Researcher: A phenylalanine sits on a helix at the binding site of our target, the CsgBAC operon transcriptional regulatory protein from Vibrio.

The target sequence is: MKVSRYTRTLHFLCLDLEQTHLYINEIENLLSIPMYRMPPGEIMCINKKQSNRILLVDYKQLPDMFQAFPNLAVLWKNFEIILFNVEKPLQTQEIIRFGHLKGLFYCSDTKPKIAEGITRIINGENWLPRKITSQLLFYYRNIVNISTCPVTVDLTIRELQVIRCLQTGASNTQIAEDLFISEFTVKSHLYQIFRKLAVKNRGQAIAWANQNLIS

The starting design, a 94-residue minibinder, is: GLEDLYNEVIEAFDNQDTQEFEDAIQDMEDYILEANISFPQKMALLEGLQALREMGLGLLEDAENGNPGWEEAMELWKELFYEFYEQFKEYESQ

The predicted pose of the binder on its target:
Amino acid sequence: MKVSRYTRTLHFLCLDLEQTHLYINEIENLLSIPMYRMPPGEIMCINKKQSNRILLVDYKQLPDMFQAFPNLAVLWKNFEIILFNVEKPLQTQEIIRFGHLKGLFYCSDTKPKIAEGITRIINGENWLPRKITSQLLFYYRNIVNISTCPVTVDLTIRELQVIRCLQTGASNTQIAEDLFISEFTVKSHLYQIFRKLAVKNRGQAIAWANQNLIS
Amino acid sequence: GLEDLYNEVIEAFDNQDTQEFEDAIQDMEDYILEANISFPQKMALLEGLQALREMGLGLLEDAENGNPGWEEAMELWKELFYEFYEQFKEYESQ
Repeated sequence: MKVSRYTRTLHFLCLDLEQTHLYINEIENLLSIPMYRMPPGEIMCINKKQSNRILLVDYKQLPDMFQAFPNLAVLWKNFEIILFNVEKPLQTQEIIRFGHLKGLFYCSDTKPKIAEGITRIINGENWLPRKITSQLLFYYRNIVNISTCPVTVDLTIRELQVIRCLQTGASNTQIAEDLFISEFTVKSHLYQIFRKLAVKNRGQAIAWANQNLIS
Repeated sequence: GLEDLYNEVIEAFDNQDTQEFEDAIQDMEDYILEANISFPQKMALLEGLQALREMGLGLLEDAENGNPGWEEAMELWKELFYEFYEQFKEYESQ
């Protein structure tokens, strides 16, 4: 469900809550909303139904964070992520580990520039270098077009991906391979698709998709 | 262990206790997060568990409301959850 007037929250991910973070404090002073400090262990404690949670992550601290919390990328998969202190351009495989990456700042970016970027991201924009944006666009174009879902049907992004595969004639096994999931997961998604579309079988789901989804 | 969590989910589902089902699924999710398996394997299991959770909740609602077809669909659900369980065991054995 999308709420046009919800409040975004900004969290700075840090291993040591007691440490004074002068650099971060200076950035926070340039912002119009508070920046809460949060250790990686508390990511699981945040209400999963709340959307639009923004994590500010120090790229230089990631090795230590991953050592302490090996599953961190799984934990933050549904968060909007802003990276800073990035030393060099990232490879695509590295970029896709950061959930919904919305911002990236290099070590050379000034605190006012970072604060401006954060402010724009809070207002719904992205702040990504052009190369990073191109890498993400190319990556997602090669997987599934997920940009359209009719407002009268509440298909999830993943369910839309599955029905798109059905349109190409893919078997459950092929869908599982293409989406990197198991066949039981495909079958579970199909059940939910059929329920949500009020259709009885694969053919009817494909017919619905052909009539309602933009190519 | 994993077998105990599997049995816990099945018991909650068979009892048609929605809250116990959600709690048991959450316990399984937490177990996946702490498991010594690869990140891609965790992601695949978490997506599978979430899809099974959504399907299961819909079926529990159908059973509560007496909607036709829920008994057969609940048996299908348990077959799919067993496949999830077997896949999890396979990943842990590697």

How does the binder meet that phenylalanine?

Modeller: It is target F184, and binder L52, L80, E83 and F84 gather around it from helices 3 and 4. Every structure here, and every gain, loss or neutral result, is computed rather than measured.

Researcher: The first step changes binder E54, on helix 3, which grazes target Q192, and L76, on helix 4, which has no stable contact. Can you tell me whether E54D with L76Y improves or worsens binding?

Modeller: It improves predicted binding, and this becomes the current lead. D54 still only grazes Q192, but Y76 rests against target Y191, and binder E61 gains a salt bridge to target R195. The added aromatic contact may help, though the changes cannot be credited separately.

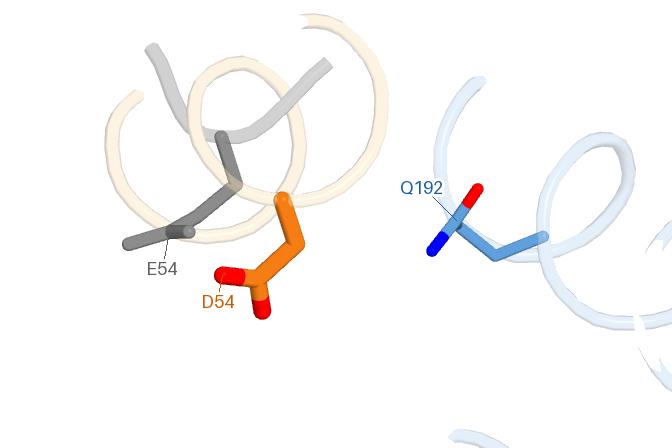
E54D beside target Q192, with the old side chain gray, the new one orange and the target's residues blue. Dashes in these pictures mark polar contacts in a single prediction; some don't hold up in repeat predictions, and the text doesn't count them.

Researcher: On helix 3, K42 brushes target P70, and the G58 backbone hydrogen-bonds to target R195. Evaluate the effect of K42T with G58S on affinity.

Modeller: Predicted affinity increases, so both join the current lead. T42 meets target V74, while S58 hydrogen-bonds to target Q192 and lies against R195. Together these contacts may outweigh the E61 salt bridge, which disappears.

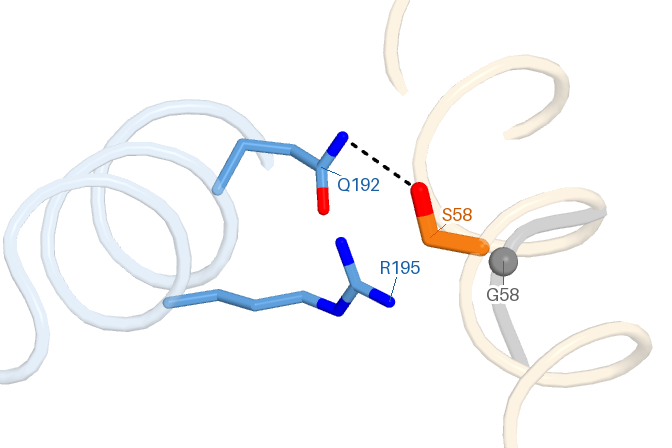
G58S with target Q192 and R195.

Researcher: L33, on helix 2, touches target V74. E47, on helix 3, lies against target R158, I181 and T185, with a salt bridge to R158 and a hydrogen bond to H189. Does L33V with E47T do anything to binding at all?

Modeller: Yes, it greatly weakens predicted binding, so neither is kept. The binder shifts, V33 has no stable contact, and T47 only skims R158, I181 and T185. Threonine is short and uncharged, so losing the salt bridge is a likely contributor.

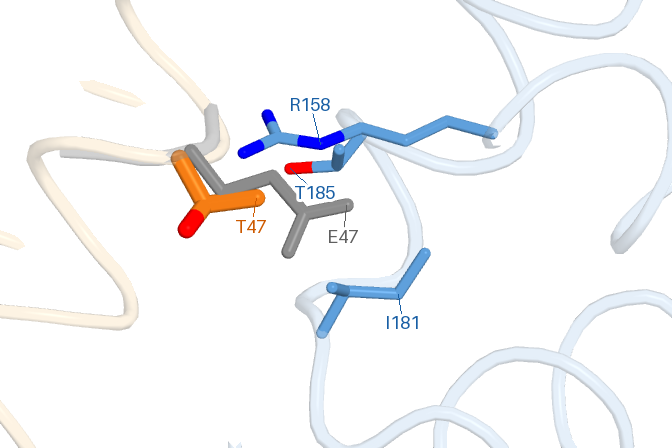
E47T with target R158, I181 and T185, the old binder overlaid on the new pose.

Researcher: Binder E47 pairs with target R158, and L80, on helix 4, touches target F184 and K187. Does E47R with L80E weaken binding?

Modeller: Yes, severely in the prediction, and the current lead stays. The binder cannot be placed reliably, so its contacts are unknown. Plausibly, arginine repels R158 while glutamate puts a charge into hydrophobic packing.

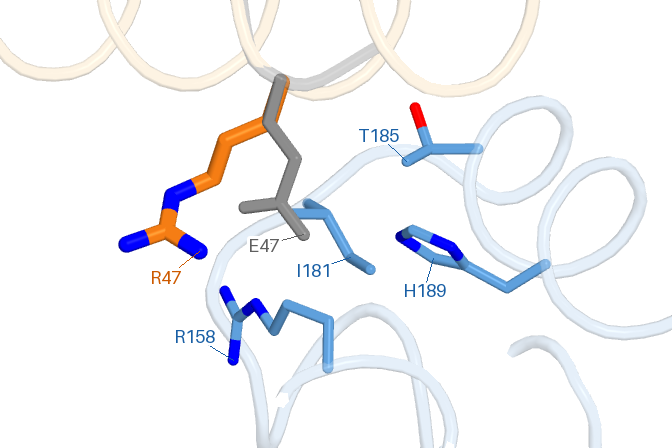
E47R with target R158, I181, T185 and H189, the variant overlaid on the earlier pose.

Researcher: On helix 3, T42 touches target V74, and G48 lightly contacts target F184 and T185. Does T42M with G48L improve or worsen binding?

Modeller: It worsens predicted binding greatly, and both are dropped. No dependable arrangement of the complex emerges. Glycine may allow a close approach to the target helix that leucine blocks, although methionine could also contribute.

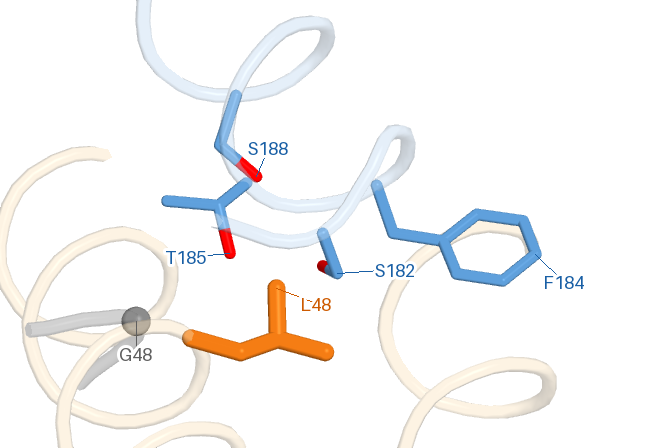
G48L with target S182, F184, T185 and S188.

Researcher: I37, in a binder loop, shares a backbone hydrogen bond with target N71, and E47 has its bridge to target R158. How does I37M with E47N affect affinity?

Modeller: Computed affinity falls steeply, so the current lead stands. M37 merely brushes target P70. N47 touches target I181 and hydrogen-bonds to R158, but a neutral amide probably substitutes poorly for a charge pair.

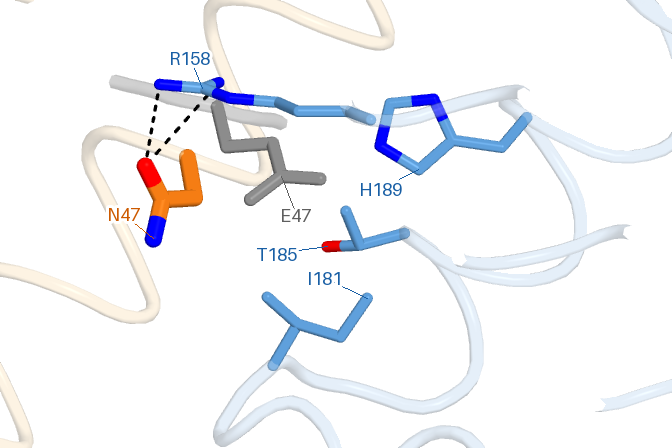
E47N with target R158, I181, T185 and H189.

Researcher: Binder G48 skims target F184 and T185, while L59, further along helix 3, rests on target Y191. Does G48L with L59M do anything to binding?

Modeller: Yes, modelled binding is far weaker, and neither is retained. Again the binder has no reliable placement. Both G48L variants behave this way, which points to crowding at that position, though each also has another change.

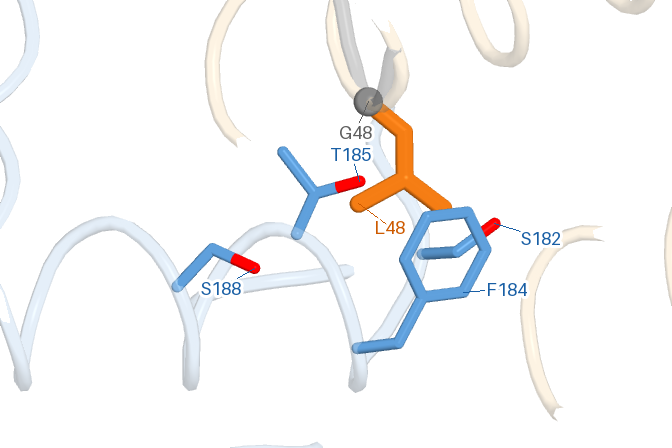
G48L near target F184 and T185, the variant overlaid on the earlier pose.

Researcher: Binder loop residue S38 grazes target P70, and E47 contacts target R158, I181, T185 and H189. Does S38M with E47D weaken binding?

Modeller: No, predicted binding looks unaffected, and the current lead is unchanged. M38 has no lasting contact, while D47 keeps the R158 salt bridge and the I181 contact. This suggests that negative charge matters more here than side-chain length.

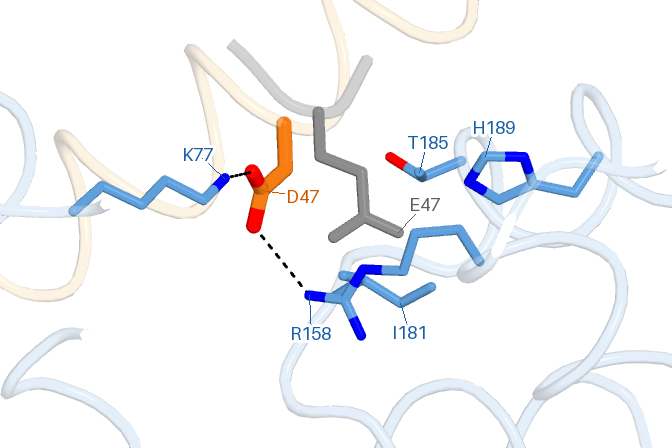
E47D with target R158, I181, T185 and H189.

Researcher: Binder I37 has its backbone bond to target N71. F39, on helix 3, lies against target F66, A73 and R97 and shares a backbone hydrogen bond with P70. Is binding better or worse with I37L and F39L?

Modeller: Neither; the prediction looks neutral, so they are not adopted. L37 just reaches N71, and L39 settles against target P70, N71 and V74. This patch seems to accept different hydrophobic packing.

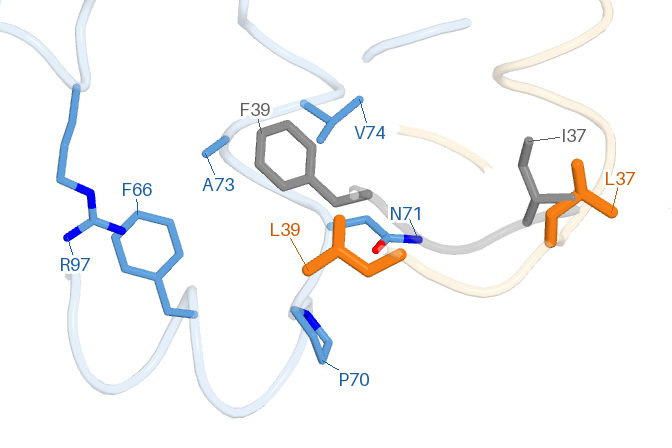
F39L and I37L with target F66, P70, N71, A73, V74 and R97.

Researcher: On helix 4, Y76 touches target Y191 and F84 touches target F184. Evaluate the effect of Y76R with F84Y on affinity.

Modeller: Expected affinity drops sharply, and both are set aside. There is no trustworthy placement to explain it. Arginine may be unwelcome near the target's basic residues, or the added hydroxyl may suit the hydrophobic cluster poorly.

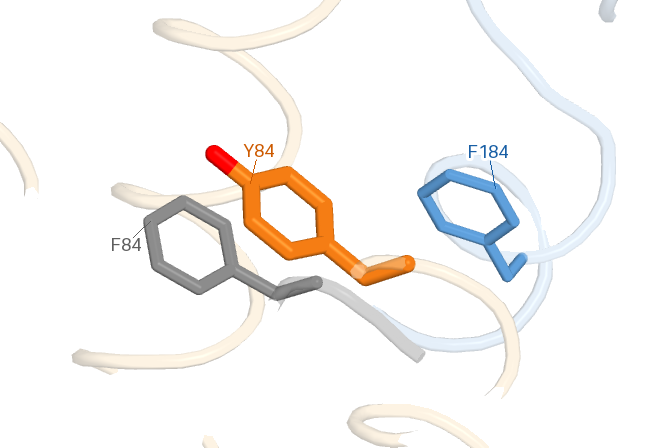
F84Y with target F184.

Researcher: Also on helix 4, E83 touches target F184 and forms a salt bridge with K187, while Y91 brushes target S182. Does E83Q with Y91F affect binding at all?

Modeller: Not really, it is predicted to be neutral, and the current lead stays. Q83 keeps the F184 contact without the bridge, and F91 has no stable partner. That charge pair appears dispensable.

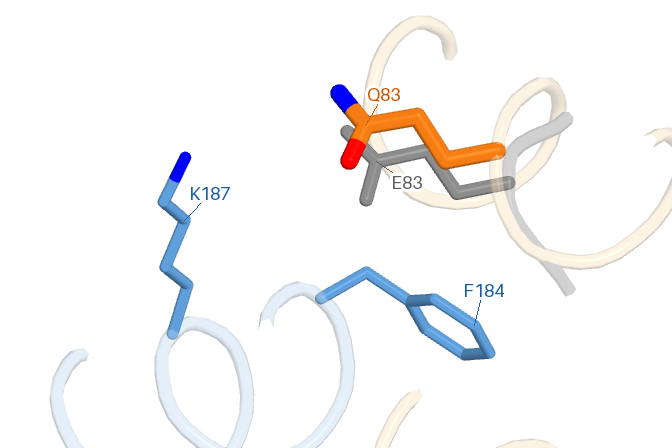
E83Q with target F184 and K187.

Researcher: L52 on helix 3 and F84 on helix 4 both press against target F184. Does L52R with F84V weaken binding?

Modeller: Yes, by a large predicted margin, so neither stays. R52 still touches F184 and hydrogen-bonds to target T185, but V84 loses contact. Binder E47, A73 and Q87 also lose their packing with target T185, Y191 and F184, respectively. Adding a charge and removing a ring probably spoils the enclosure around F184.

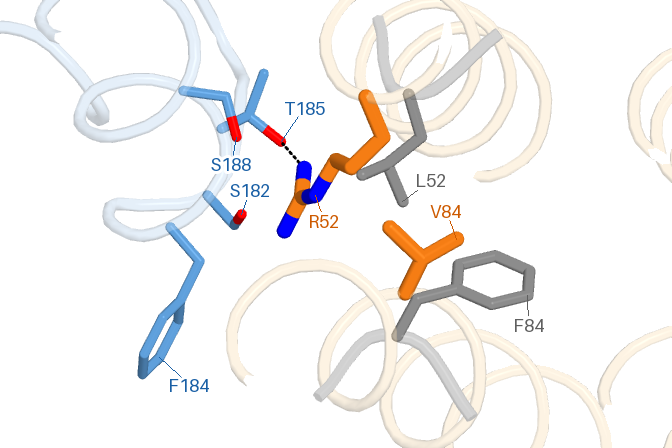
L52R and F84V with target S182, F184, T185 and S188.

Researcher: On helix 3, A44 skims target F180, I181 and T185, and D62 forms a salt bridge with target R195. Can you tell me whether A44Y with D62P improves or worsens binding?

Modeller: It worsens modelled binding, and the current lead holds. Y44 rests on F180, but the bridge is gone. New contacts appear at binder F39, T42 and S58, while E47 loses target T185 and H189, and Y76 loses target Y191. Proline may cost both a useful charge and a regular helix.

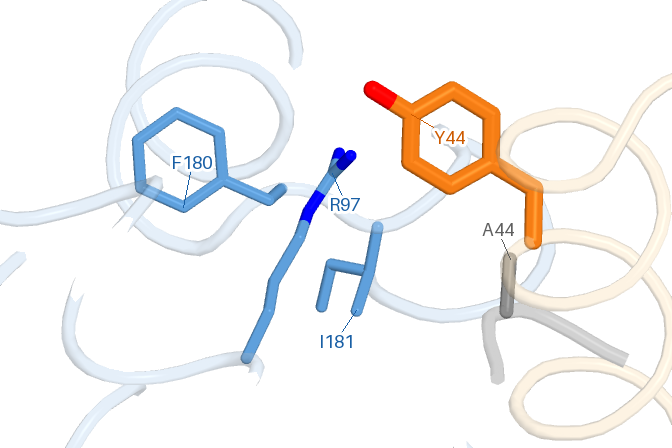
A44Y with target R97, F180 and I181.

Researcher: Binder E47 pairs with target R158, and Q87, on helix 4, touches target F184. What does E47N with Q87E do to affinity?

Modeller: Predicted affinity decreases, so both are left behind. E87 keeps F184 and hydrogen-bonds to target S182, but N47 retains only target I181. The missing charge pair is again the likely cost.

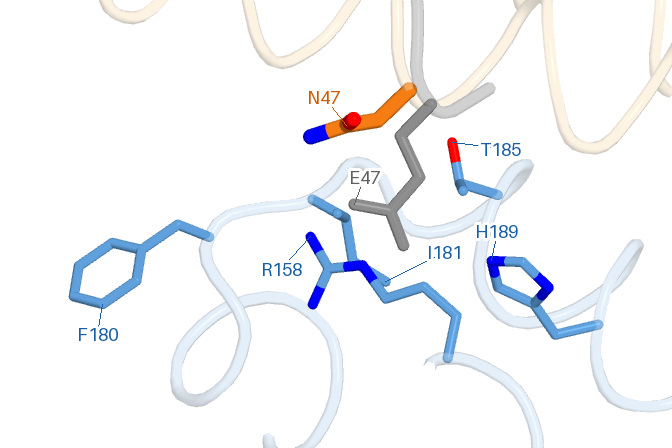
E47N with target R158, F180, I181, T185 and H189.

Researcher: Binder F39 sits against target F66, A73 and R97, and D62 pairs with target R195. Does F39W with D62N do anything to binding?

Modeller: Yes, it weakens computed binding, and neither is kept. The binder repositions, with W39 against target L128 and L136 and N62 lacking a stable contact. The bulkier ring, the lost salt bridge or both could be responsible.

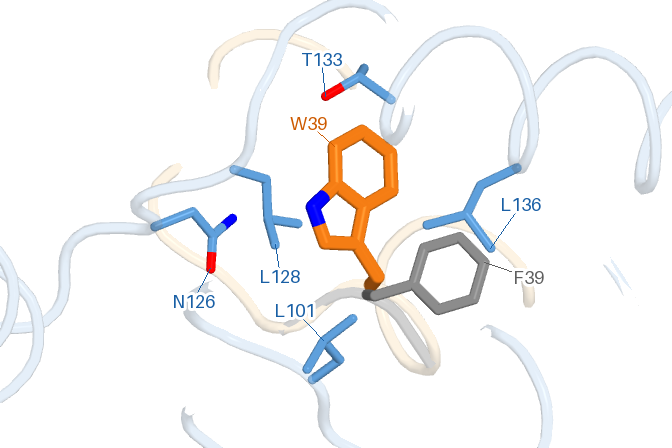
F39W with target L128 and L136, the old binder overlaid on the new pose.

Researcher: Binder I37 bonds through its backbone to target N71, and M55, on helix 3, lies across target S188, Y191 and Q192. Does I37M with M55W weaken binding?

Modeller: Yes, the predicted loss is large, and the current lead remains. M37 has no lasting contact. W55 still reaches S188 and Y191, but the binder moves, its L59 leaving target Y191 and its L80 leaving target F184. Rigid tryptophan may not fit where flexible methionine does.

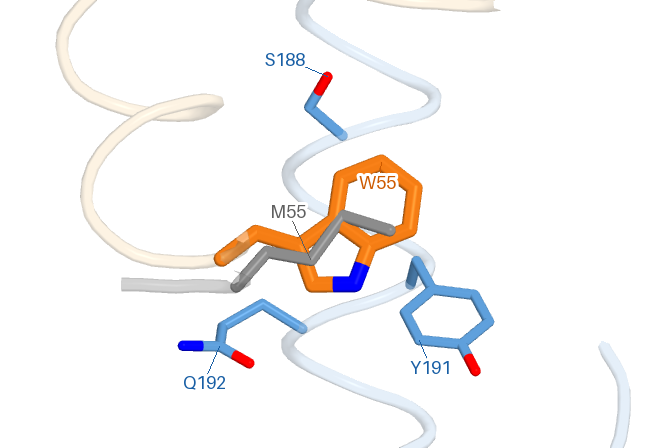
M55W with target S188, Y191 and Q192.

Researcher: Binder T42 touches target V74, and A44 grazes target F180, I181 and T185. Does T42K with A44Q improve or worsen binding?

Modeller: It improves predicted binding, and both enter the current lead. K42, the starting residue restored, has no stable contact, while Q44 lies against I181. Binder E47 loses target T185 and H189, and Y76 loses target Y191. Glutamine's reach may help, as may lysine's preference for helices, but the contacts alone do not explain the gain.

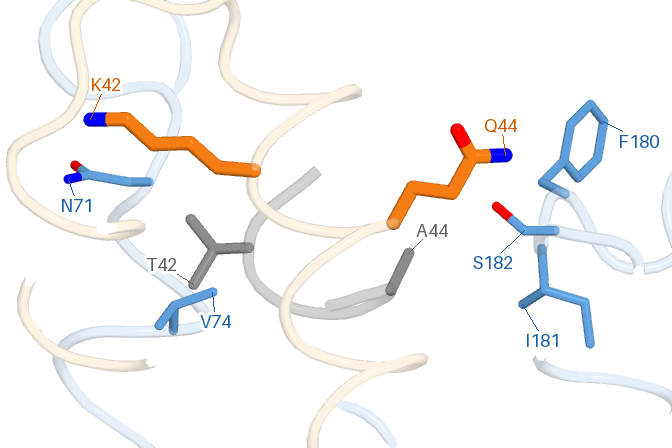
A44Q and T42K with target N71, V74, F180, I181 and S182.

Researcher: Binder F39 now only brushes target A73, and G48 skims target F184 and T185. Evaluate the effect of F39L with G48A on affinity.

Modeller: Predicted affinity decreases, so neither is adopted. L39 meets target F66, and A48 presses on F184 and T185, but binder E83 loses its bridge to target K187, and Q87 its hydrogen bond to target S182. Since F39L is tolerated in an earlier pairing, even a methyl group at binder position 48 may be too much.

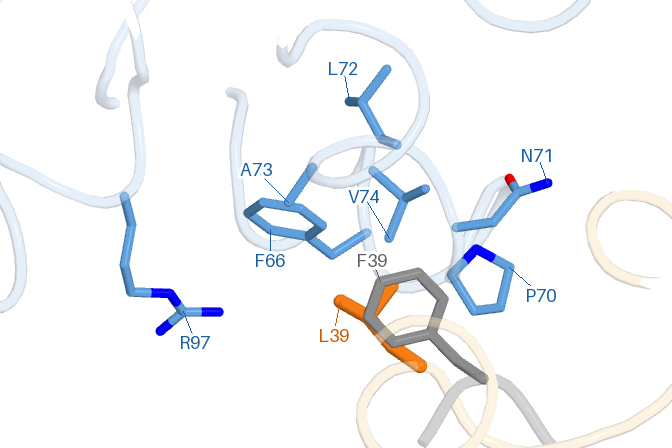
F39L with target F66, P70, A73 and neighbouring residues.

Researcher: Which design is best overall?

Modeller: The current lead, which carries A44Q, E54D, G58S and L76Y. It is predicted to bind far better than the start, with a confidently modelled interface.

Its sequence is: GLEDLYNEVIEAFDNQDTQEFEDAIQDMEDYILEANISFPQKMQLLEGLQALRDMGLSLLEDAENGNPGWEEAMEYWKELFYEFYEQFKEYESQ

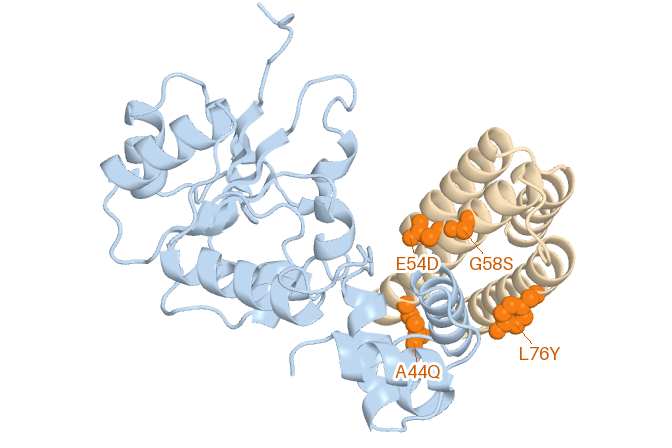
The final complex, with the target pale blue, the binder pale orange and the side chains that differ from the start as orange spheres.

Researcher: What does this target want from a binder?

Modeller: The changes come in pairs, so single-position preferences are inferences. The predictions favor a hydrophobic enclosure for target F184, made by binder L52, L80 and F84 and edged by E83 and Q87. Binder M55, L59 and A73 give target Y191 a similar nonpolar surface.

They also favor an acid at binder position 47, either glutamate or aspartate, facing target R158, and probably another at 62 facing target R195. The charge at binder 83 looks optional. Glutamine at 44 against target I181 and serine at 58 bonding to target Q192 both accompany predicted gains, and binder 48 seems best left as glycine.

The predictions argue against removing or reversing the binder's charge at 47, adding bulk at 48 or 55, and putting charged residues at 52 or 80. Replacing F84, or introducing tryptophan at 39, proline at 62 or arginine at 76, likewise accompanies weaker predicted binding.